# Tuning a minibinder against a Brevundimonas Rap1a domain protein

How does a small protein cover a largely nonpolar patch of helices while accommodating the charged side chains around it? That is the problem posed by this site on a Rap1a immunity protein domain-containing protein from an unclassified Brevundimonas. Methionine, leucine, alanine and threonine offer surfaces for packing, while arginine, glutamate and aspartate need water or polar partners.

Target sequence: MSLIAAFAAGLALSASPSPQTDALSDLKPADRADLQCMTLLTAMVGAEQNETTRLTLTSGITYYLGRLQGRTPDVKWVDRLMAYARTEPTAALEANRTRCAGEMQEMGRVMTAAASGG

Starting minibinder, 93 residues: MKLSKKEKKKIRKNAKQRLKKLYKYISKEIDDEDAKKELKKLFKKLIENPNNEEIVKKTLEELKNILETKMKDPLDIPQVEIEIVALVVAMML

This is the structural model for those sequences.
Amino acid sequence: MSLIAAFAAGLALSASPSPQTDALSDLKPADRADLQCMTLLTAMVGAEQNETTRLTLTSGITYYLGRLQGRTPDVKWVDRLMAYARTEPTAALEANRTRCAGEMQEMGRVMTAAASGG
Amino acid sequence: MKLSKKEKKKIRKNAKQRLKKLYKYISKEIDDEDAKKELKKLFKKLIENPNNEEIVKKTLEELKNILETKMKDPLDIPQVEIEIVALVVAMML
């Protein structure tokens, strides 16, 4: 057995980074990203006990639905959301958590800047 | 996300309980008694059949019609509609 063969076998551990599922391969990248955030937020609503936090989450869902319908109005996004959720995409949703949170925070900053005369 | 079978079951149970609370809220915001009776039937269908795609889709369309024609304050309608969908989706996960 050669040392090169043993070394190469140890290096072939990541065959696939965190790919989008094939269920989303037909979507434009921006639409895929927004659908994933909308789906993440819907899952979080189901887990959340605090009513004020649930209101915040549903406001975020409305935000992403508005982006999707404005950009790509011919897609039935709620149907697509339900179809995607049925694939149980929890790992893919979790991979997007930080990005989704940052986008919602930016939306909040835009609103706050306007209120303060910004 | 750490979603064990136990955590998924808890999420589905909480979503079901929240749908029942949402039904009570919406019912108070509708004066039409026939619409209230139909609303009750539709929420029951969602709670009992969350994974039946045909039932869920038809029921959501009928709910949308009641909300958009019968709720006292139309500004509540988008939030209510989104929350219904989110809770149904949570029961699928």

All structures and outcomes here are computational predictions, untested by experiment.

At the start, the binder's helix 4 lays I82, V85, A86, V89 and M92 against the target, with helices 1 and 3 adding further contacts. Each step makes one or more swaps in the binder and is compared with the incumbent, the best design so far.

## 1. L93F

What happens when the binder's last residue turns aromatic through L93F?

Predicted binding is essentially unchanged, and the starting design remains the incumbent. The leucine rests on target A43, while phenylalanine also reaches A85, T90 and the target's own L93. There appears to be room for a ring, but the added contact brings no clear benefit.

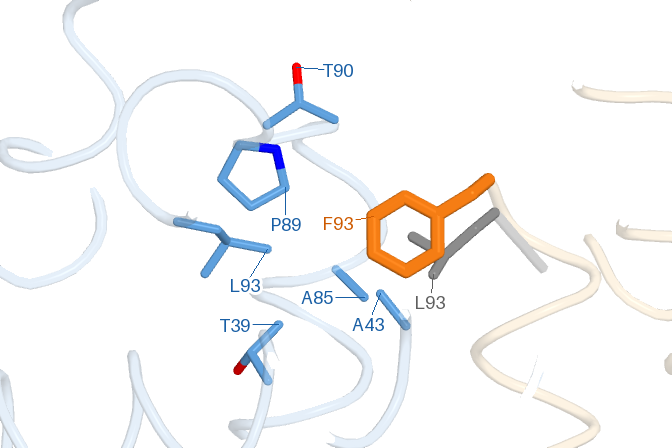
L93F, with the old side chain in gray, the new one in orange and target residues, including A43, A85, T90 and L93, in blue. In every panel, a dashed line is a polar contact in that particular model; a bond that most other predictions lack is treated as absent in the text.

## 2. E53K, V85Q and A86Q

How does the design fare with E53K in helix 3 and V85Q and A86Q in helix 4?

It ranks far worse and is dropped. Beforehand, E53 lies against target R86, V85 against target V78, and A86 against target T42 and V45. Afterward, the binder cannot be placed reliably. Burying polar amides and bringing lysine near arginine are both plausible costs, but neither is isolated.

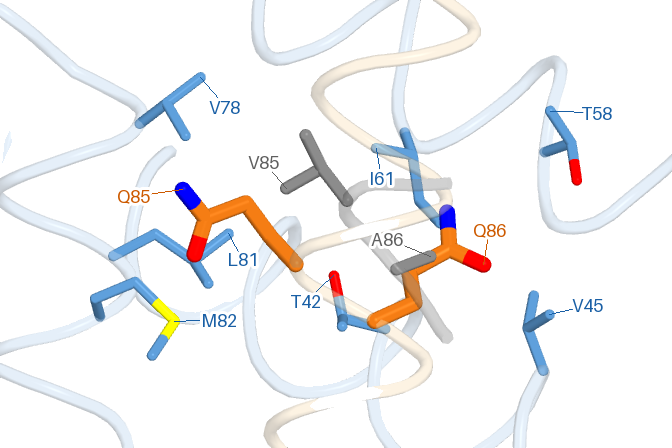
A86Q and V85Q, shown with target T42, V45, V78 and their neighbors.

## 3. V89A

Does shortening a helix 4 side chain with V89A matter?

The design ranks about the same, so valine stays. Valine touches target T42, L81 and A85, whereas alanine keeps only L81. Meanwhile, binder V88 meets target M82 and binder M92 meets target A85, which may offset the loss.

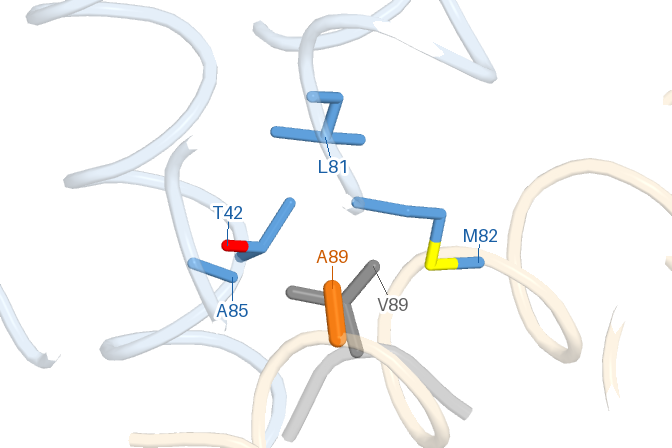
V89A beside target T42, L81, M82 and A85.

## 4. Q79G

What follows when Q79G removes a side chain from helix 4?

Predicted affinity hardly moves, and the swap is not kept. Glutamine's hydrogen bond to target T58 disappears, and glycine has no lasting contact. The binder shifts, its V88 gaining target M82 and its A86 losing target T42. The hydrogen bond seems dispensable.

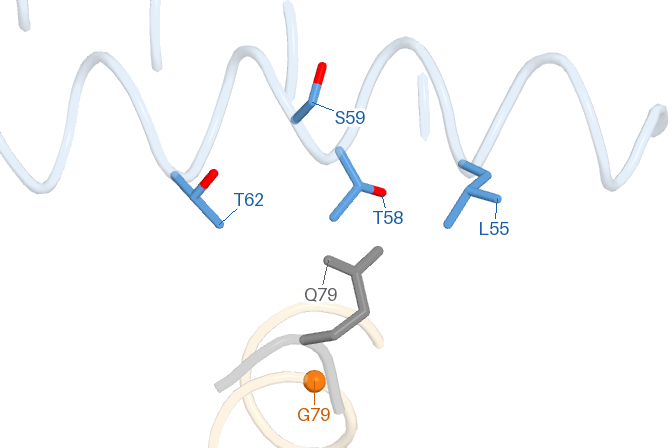
Q79G near target L55, T58, S59 and T62.

## 5. E7F, E83D and M92I

Where do E7F in helix 1 and E83D and M92I in helix 4 leave the design?

It ranks roughly level with the incumbent, which stays. Position 7 makes no consistent contact either way, and position 83 goes from grazing target R54 to grazing target T58. Position 92 trades target M82 for A85 while keeping R86. Binder L93 gains packing as binder I82 and A86 lose some, so the changes may cancel.

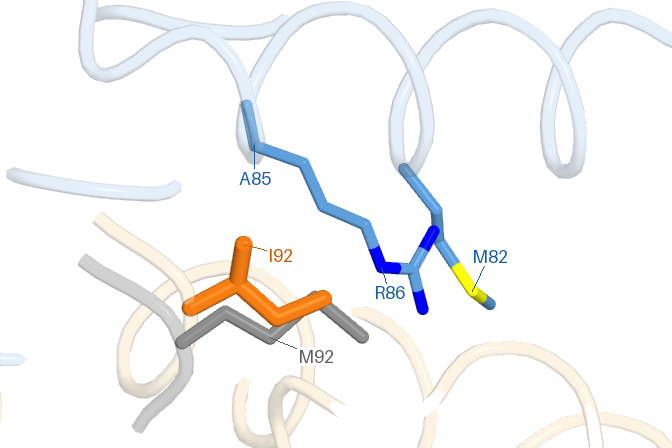
M92I with target M82, A85 and R86.

## 6. R18Q, V85T and M92I

What comes of combining R18Q in helix 1 with V85T and M92I?

Predicted binding is improved, and all three swaps enter the new incumbent. Binder R18 presses a positive charge against target R54, whereas glutamine keeps the packing and forms a hydrogen bond with that arginine. Position 85 loosens its hold on target V78, and I92 again sits on target A85 and R86. New hydrogen bonds link binder N14 to the target G46 backbone and the binder M1 backbone to target R97. Relief of charge repulsion is a likely explanation, although R18Q is not tested alone.

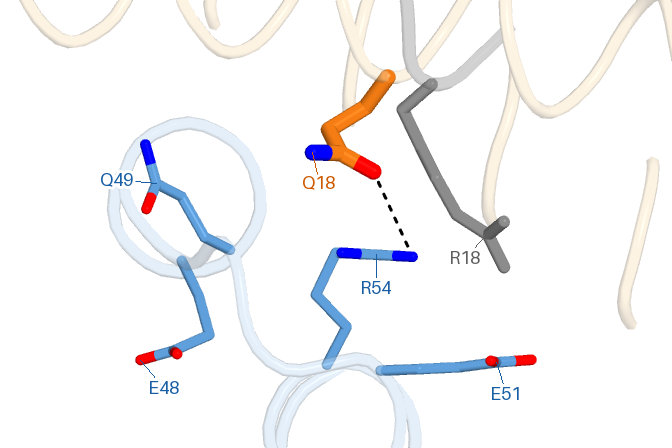
R18Q among target E48, Q49, E51 and R54.

## 7. E53R

What does reversing a helix 3 charge with E53R do?

The swap is expected to reduce affinity and is discarded. Both side chains lie against target R86, but arginine puts two positive charges together, which probably explains the decline. Binder L60 also loses target M82, and the hydrogen bonds from binder M1 and Q79 disappear.

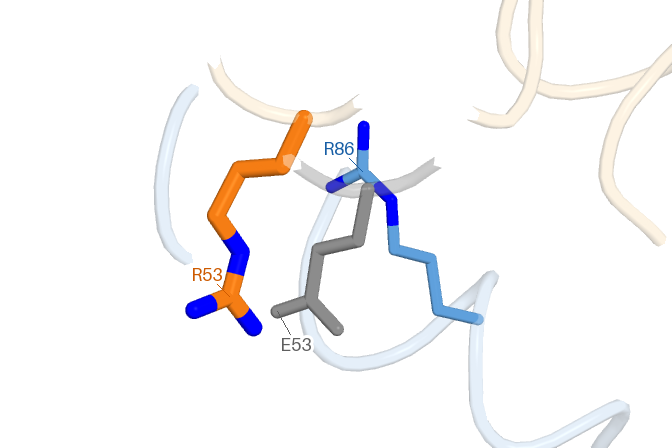
E53R next to target R86.

## 8. E53T, Q79Y and L93I

How do E53T, Q79Y and L93I fare together?

The design ranks worse, so none is kept. In the incumbent, E53 contacts target R86, Q79 contacts target L55 and T58, and binder L93 nestles against target A43, A85 and P89. The variant yields no trustworthy arrangement of the complex, so its contacts cannot show whether the lost charge, the ring or the altered branching is responsible.

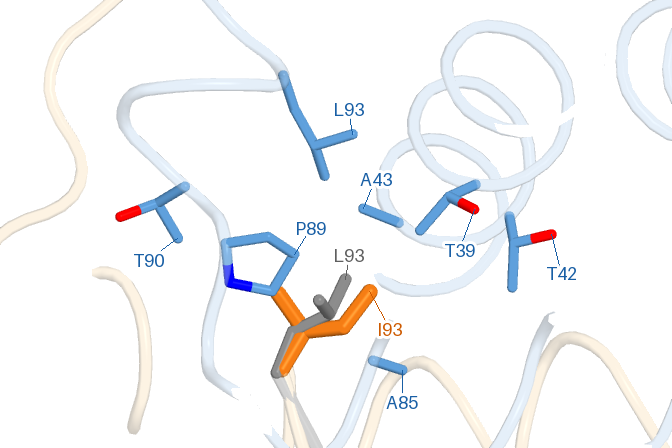
Binder L93I, with target residues including A43, A85 and P89.

## 9. A86I

What is the effect of enlarging a helix 4 alanine through A86I?

Predicted binding is about unchanged, and alanine stays. Alanine touches target T42 and V45, while isoleucine touches target V45, T58 and I61. Elsewhere, some packing is gained and some lost, and binder Q79 gives up its hydrogen bond. Extra nonpolar bulk seems tolerated here without being rewarded.

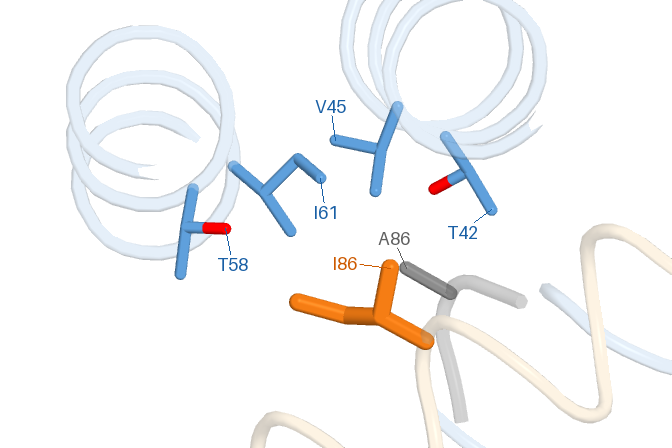
A86I against target T42, V45, T58 and I61.

## 10. L3H, A15Q and L93H

What happens with L3H and L93H in the terminal loops, plus A15Q in helix 1?

Predicted affinity is far lower, and the incumbent stands. Binder L3 originally rests on target T90, L93 and E94, binder L93 on target A43, A85 and P89, and A15 just brushes target G46. No dependable pose emerges after the swaps. Replacing two packed leucines with more polar rings may be costly, though the glutamine could contribute too.

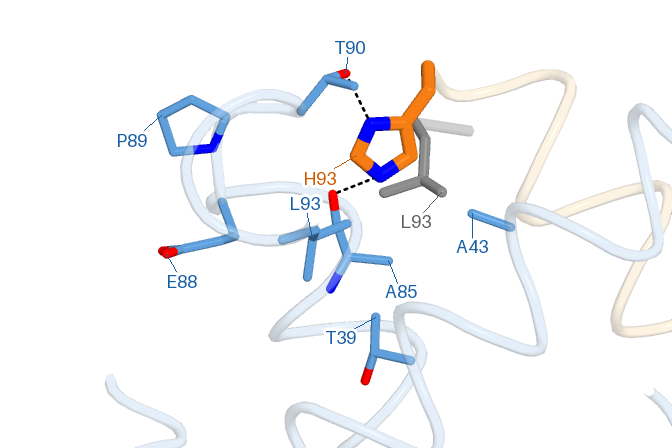
Binder L93H, with target residues including A43, A85, E88 and P89.

## 11. L3F, Y25K and N52D

How does the design respond to L3F, Y25K and N52D?

It ranks better and becomes the incumbent. Phenylalanine at position 3 keeps target T90 and E94 and adds L40 and A43, although contact with target L93 and a backbone hydrogen bond to target E94 drop away. In helix 1, Y25 has no stable partner, but K25 forms a salt bridge with target E51. Loop residue D52 only grazes target R86. Both the ring and the charge pair may help, and their shares cannot be separated.

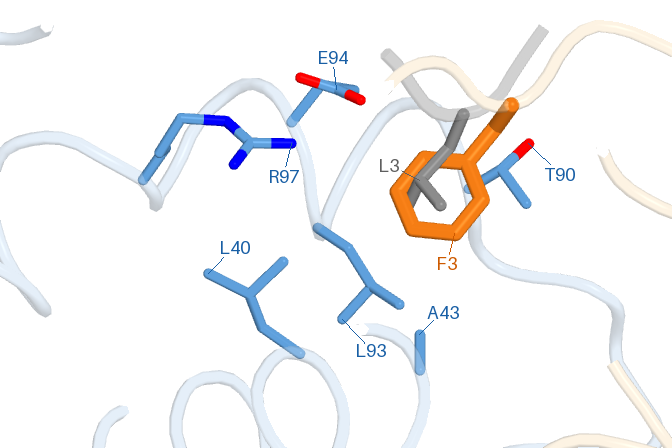
L3F with target L40, A43, T90, L93, E94 and R97.

## 12. F3A, K57R and Q79M

What results from F3A, K57R and Q79M?

Predicted binding is reduced, and the swaps are set aside. Alanine retains none of the ring's packing on target L40, A43, T90 and E94. In helix 3, the salt bridge from K57 to target D79 fades to a marginal contact with arginine, despite the conserved charge. Position 79 moves from target L55 to T58. The first two losses are the likelier causes.

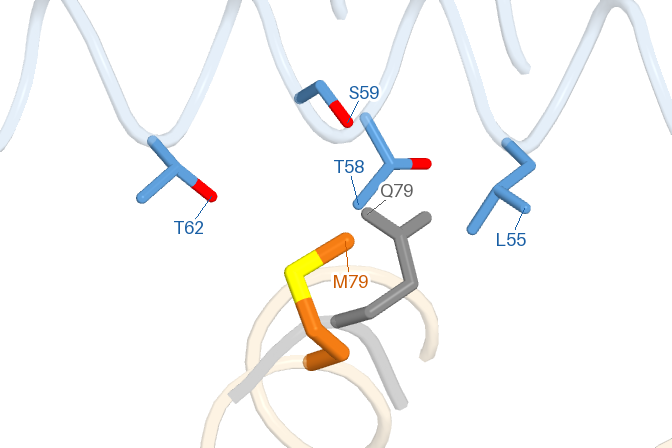
Q79M near target L55, T58, S59 and T62.

## 13. F3G, Q79Y and L87M

Where does a design with F3G, Q79Y and L87M rank?

It ranks worse, leaving the incumbent in place. Glycine loses the contacts of F3, and tyrosine lies on target T58 instead of L55. In helix 4, M87 keeps leucine's contact with target V45 and adds G46. The salt bridge between binder K25 and target E51 also breaks. As in step 12, removing the ring accompanies a decline, which suggests that F3 matters without proving it.

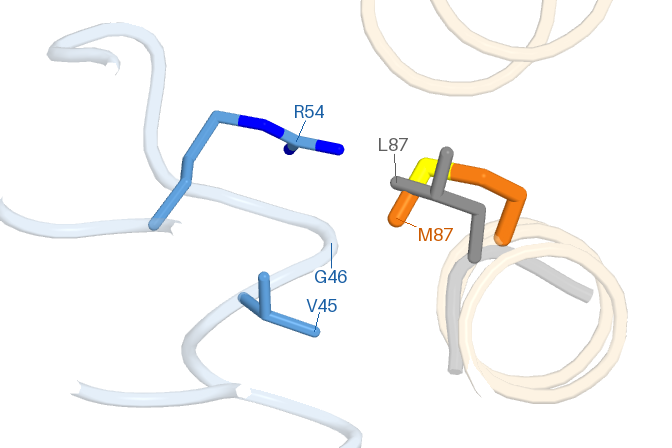
L87M beside target V45, G46 and R54.

## 14. Q79I, L87Y and A90T

What do Q79I, L87Y and A90T, all in helix 4, do to the design?

Together they are expected to reduce affinity greatly, and none carries forward. Position 79 leaves target L55 and only skims T62. Tyrosine maintains contact with target V45, while threonine presses on target G46, which alanine scarcely reaches. Binder M1 and I11 lose packing, and binder K8 loses its salt bridge to target E88. Added bulk near target V45 and G46 may unseat the binder's N-terminal region.

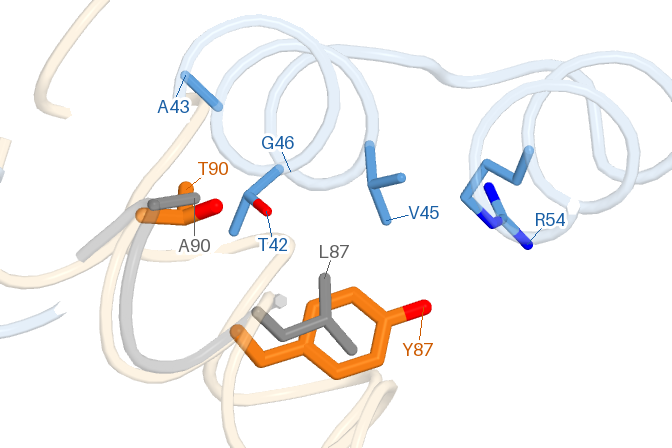
A90T and L87Y with target T42, A43, V45, G46 and R54.

## 15. N14D

Does it matter when N14D turns a helix 1 amide into a carboxylate?

Predicted affinity is lower, so asparagine stays. N14 forms hydrogen bonds with target Q49 and the backbone of target G46 and E48, while aspartate keeps only Q49. Aspartate lacks the side-chain NH₂ that can donate to backbone carbonyls, a probable reason. Binder Q18 and Q79 gain hydrogen bonds, but binder E83 loses its salt bridge to target R54.

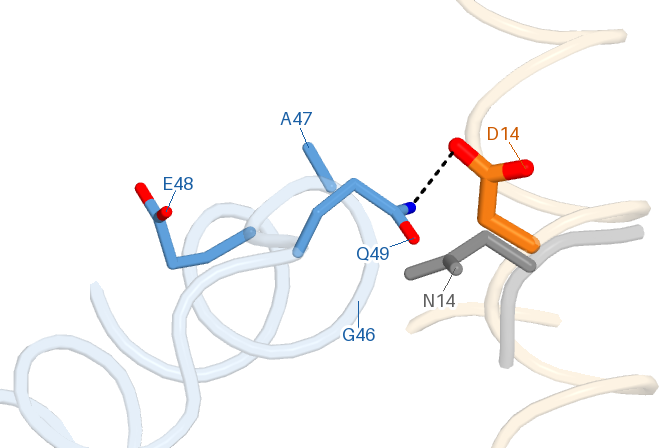
N14D alongside target G46, A47, E48 and Q49.

## 16. L75A

What follows from trimming a helix 4 leucine with L75A?

The swap is expected to enhance affinity and joins the incumbent. Neither leucine nor alanine holds a contact with the target. Elsewhere, binder N14 loses its hydrogen bond to target Q49, and binder I92 loses target M82. The contacts do not explain this gain.

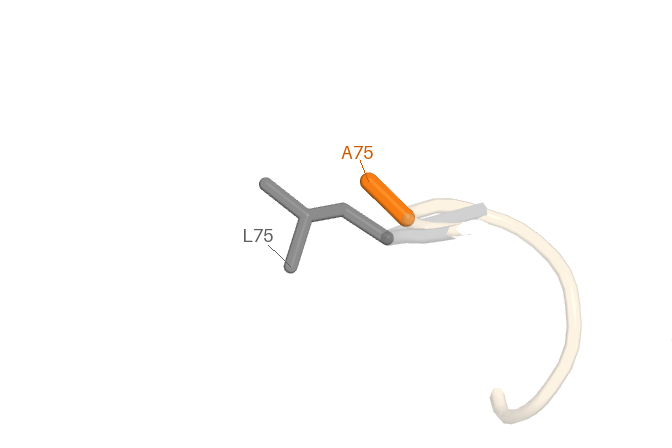
L75A, with no target residue close enough to be drawn.

## 17. Q79L

How does a nonpolar side chain fare at position 79, with Q79L alone?

Predicted binding is effectively unchanged, and glutamine remains. Both residues lie against target L55 and T58. Taken with Q79G, this suggests a permissive position, and the declines in combinations involving it may well come from the accompanying swaps.

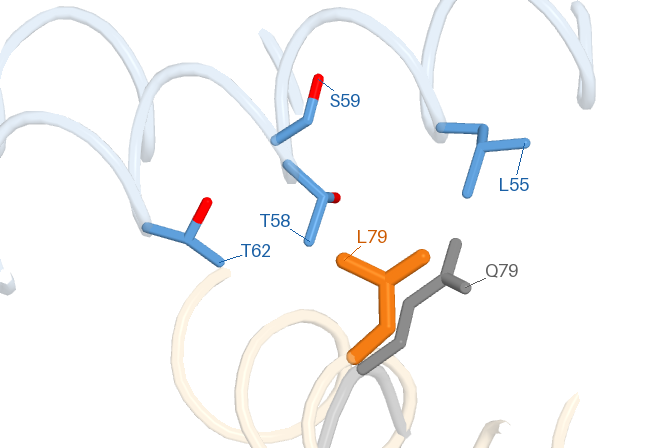
Q79L with target L55, T58, S59 and T62.

## What this target wants from a binder

The best design is the incumbent from step 16, carrying L3F, R18Q, Y25K, N52D, L75A, V85T and M92I. It ranks far better than the start, and its interface is predicted with confidence.

Final sequence: MKFSKKEKKKIRKNAKQQLKKLYKKISKEIDDEDAKKELKKLFKKLIENPNDEEIVKKTLEELKNILETKMKDPADIPQVEIEITALVVAMIL

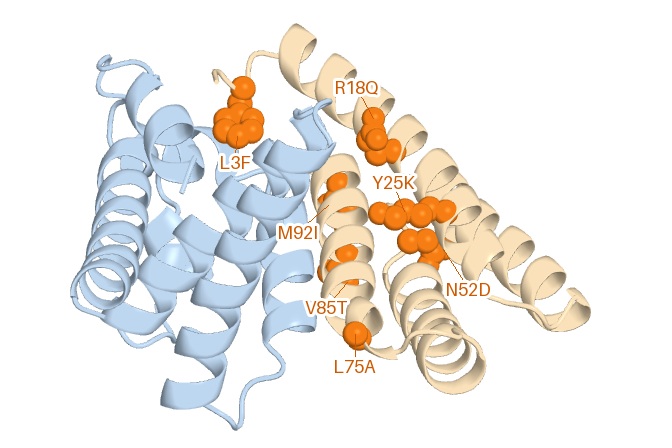
The whole final complex, with the target in pale blue, the binder in pale orange and side chains that differ from the start as orange spheres.

The predictions favor a nonpolar face on helix 4 and its tail. Binder I82, A86, L87, V89, I92 and L93 cover target residues including T42, V45, I61, L81 and A85, while binder V56 and L60 cover target M82. At binder position 3, they favor a large hydrophobic side chain, with phenylalanine reaching target L40 and A43.

Around this core, they favor complementary polar groups. A neutral amide at binder position 14 meets the target backbone, and another at 18 meets target R54. Binder lysines 8, 25 and 57 pair with target E88, E51 and D79, respectively, and binder glutamates 53 and 83 sit by target R86 and R54.

Single swaps argue against arginine at binder position 53 and aspartate at 14. Combined swaps warn, less specifically, against shrinking F3, placing histidines at 3 and 93, placing glutamines at 85 and 86, or enlarging 87 and 90 together. Positions 79, 86, 89 and 93 each accept some change in size, but extra contact alone does not ensure higher predicted affinity.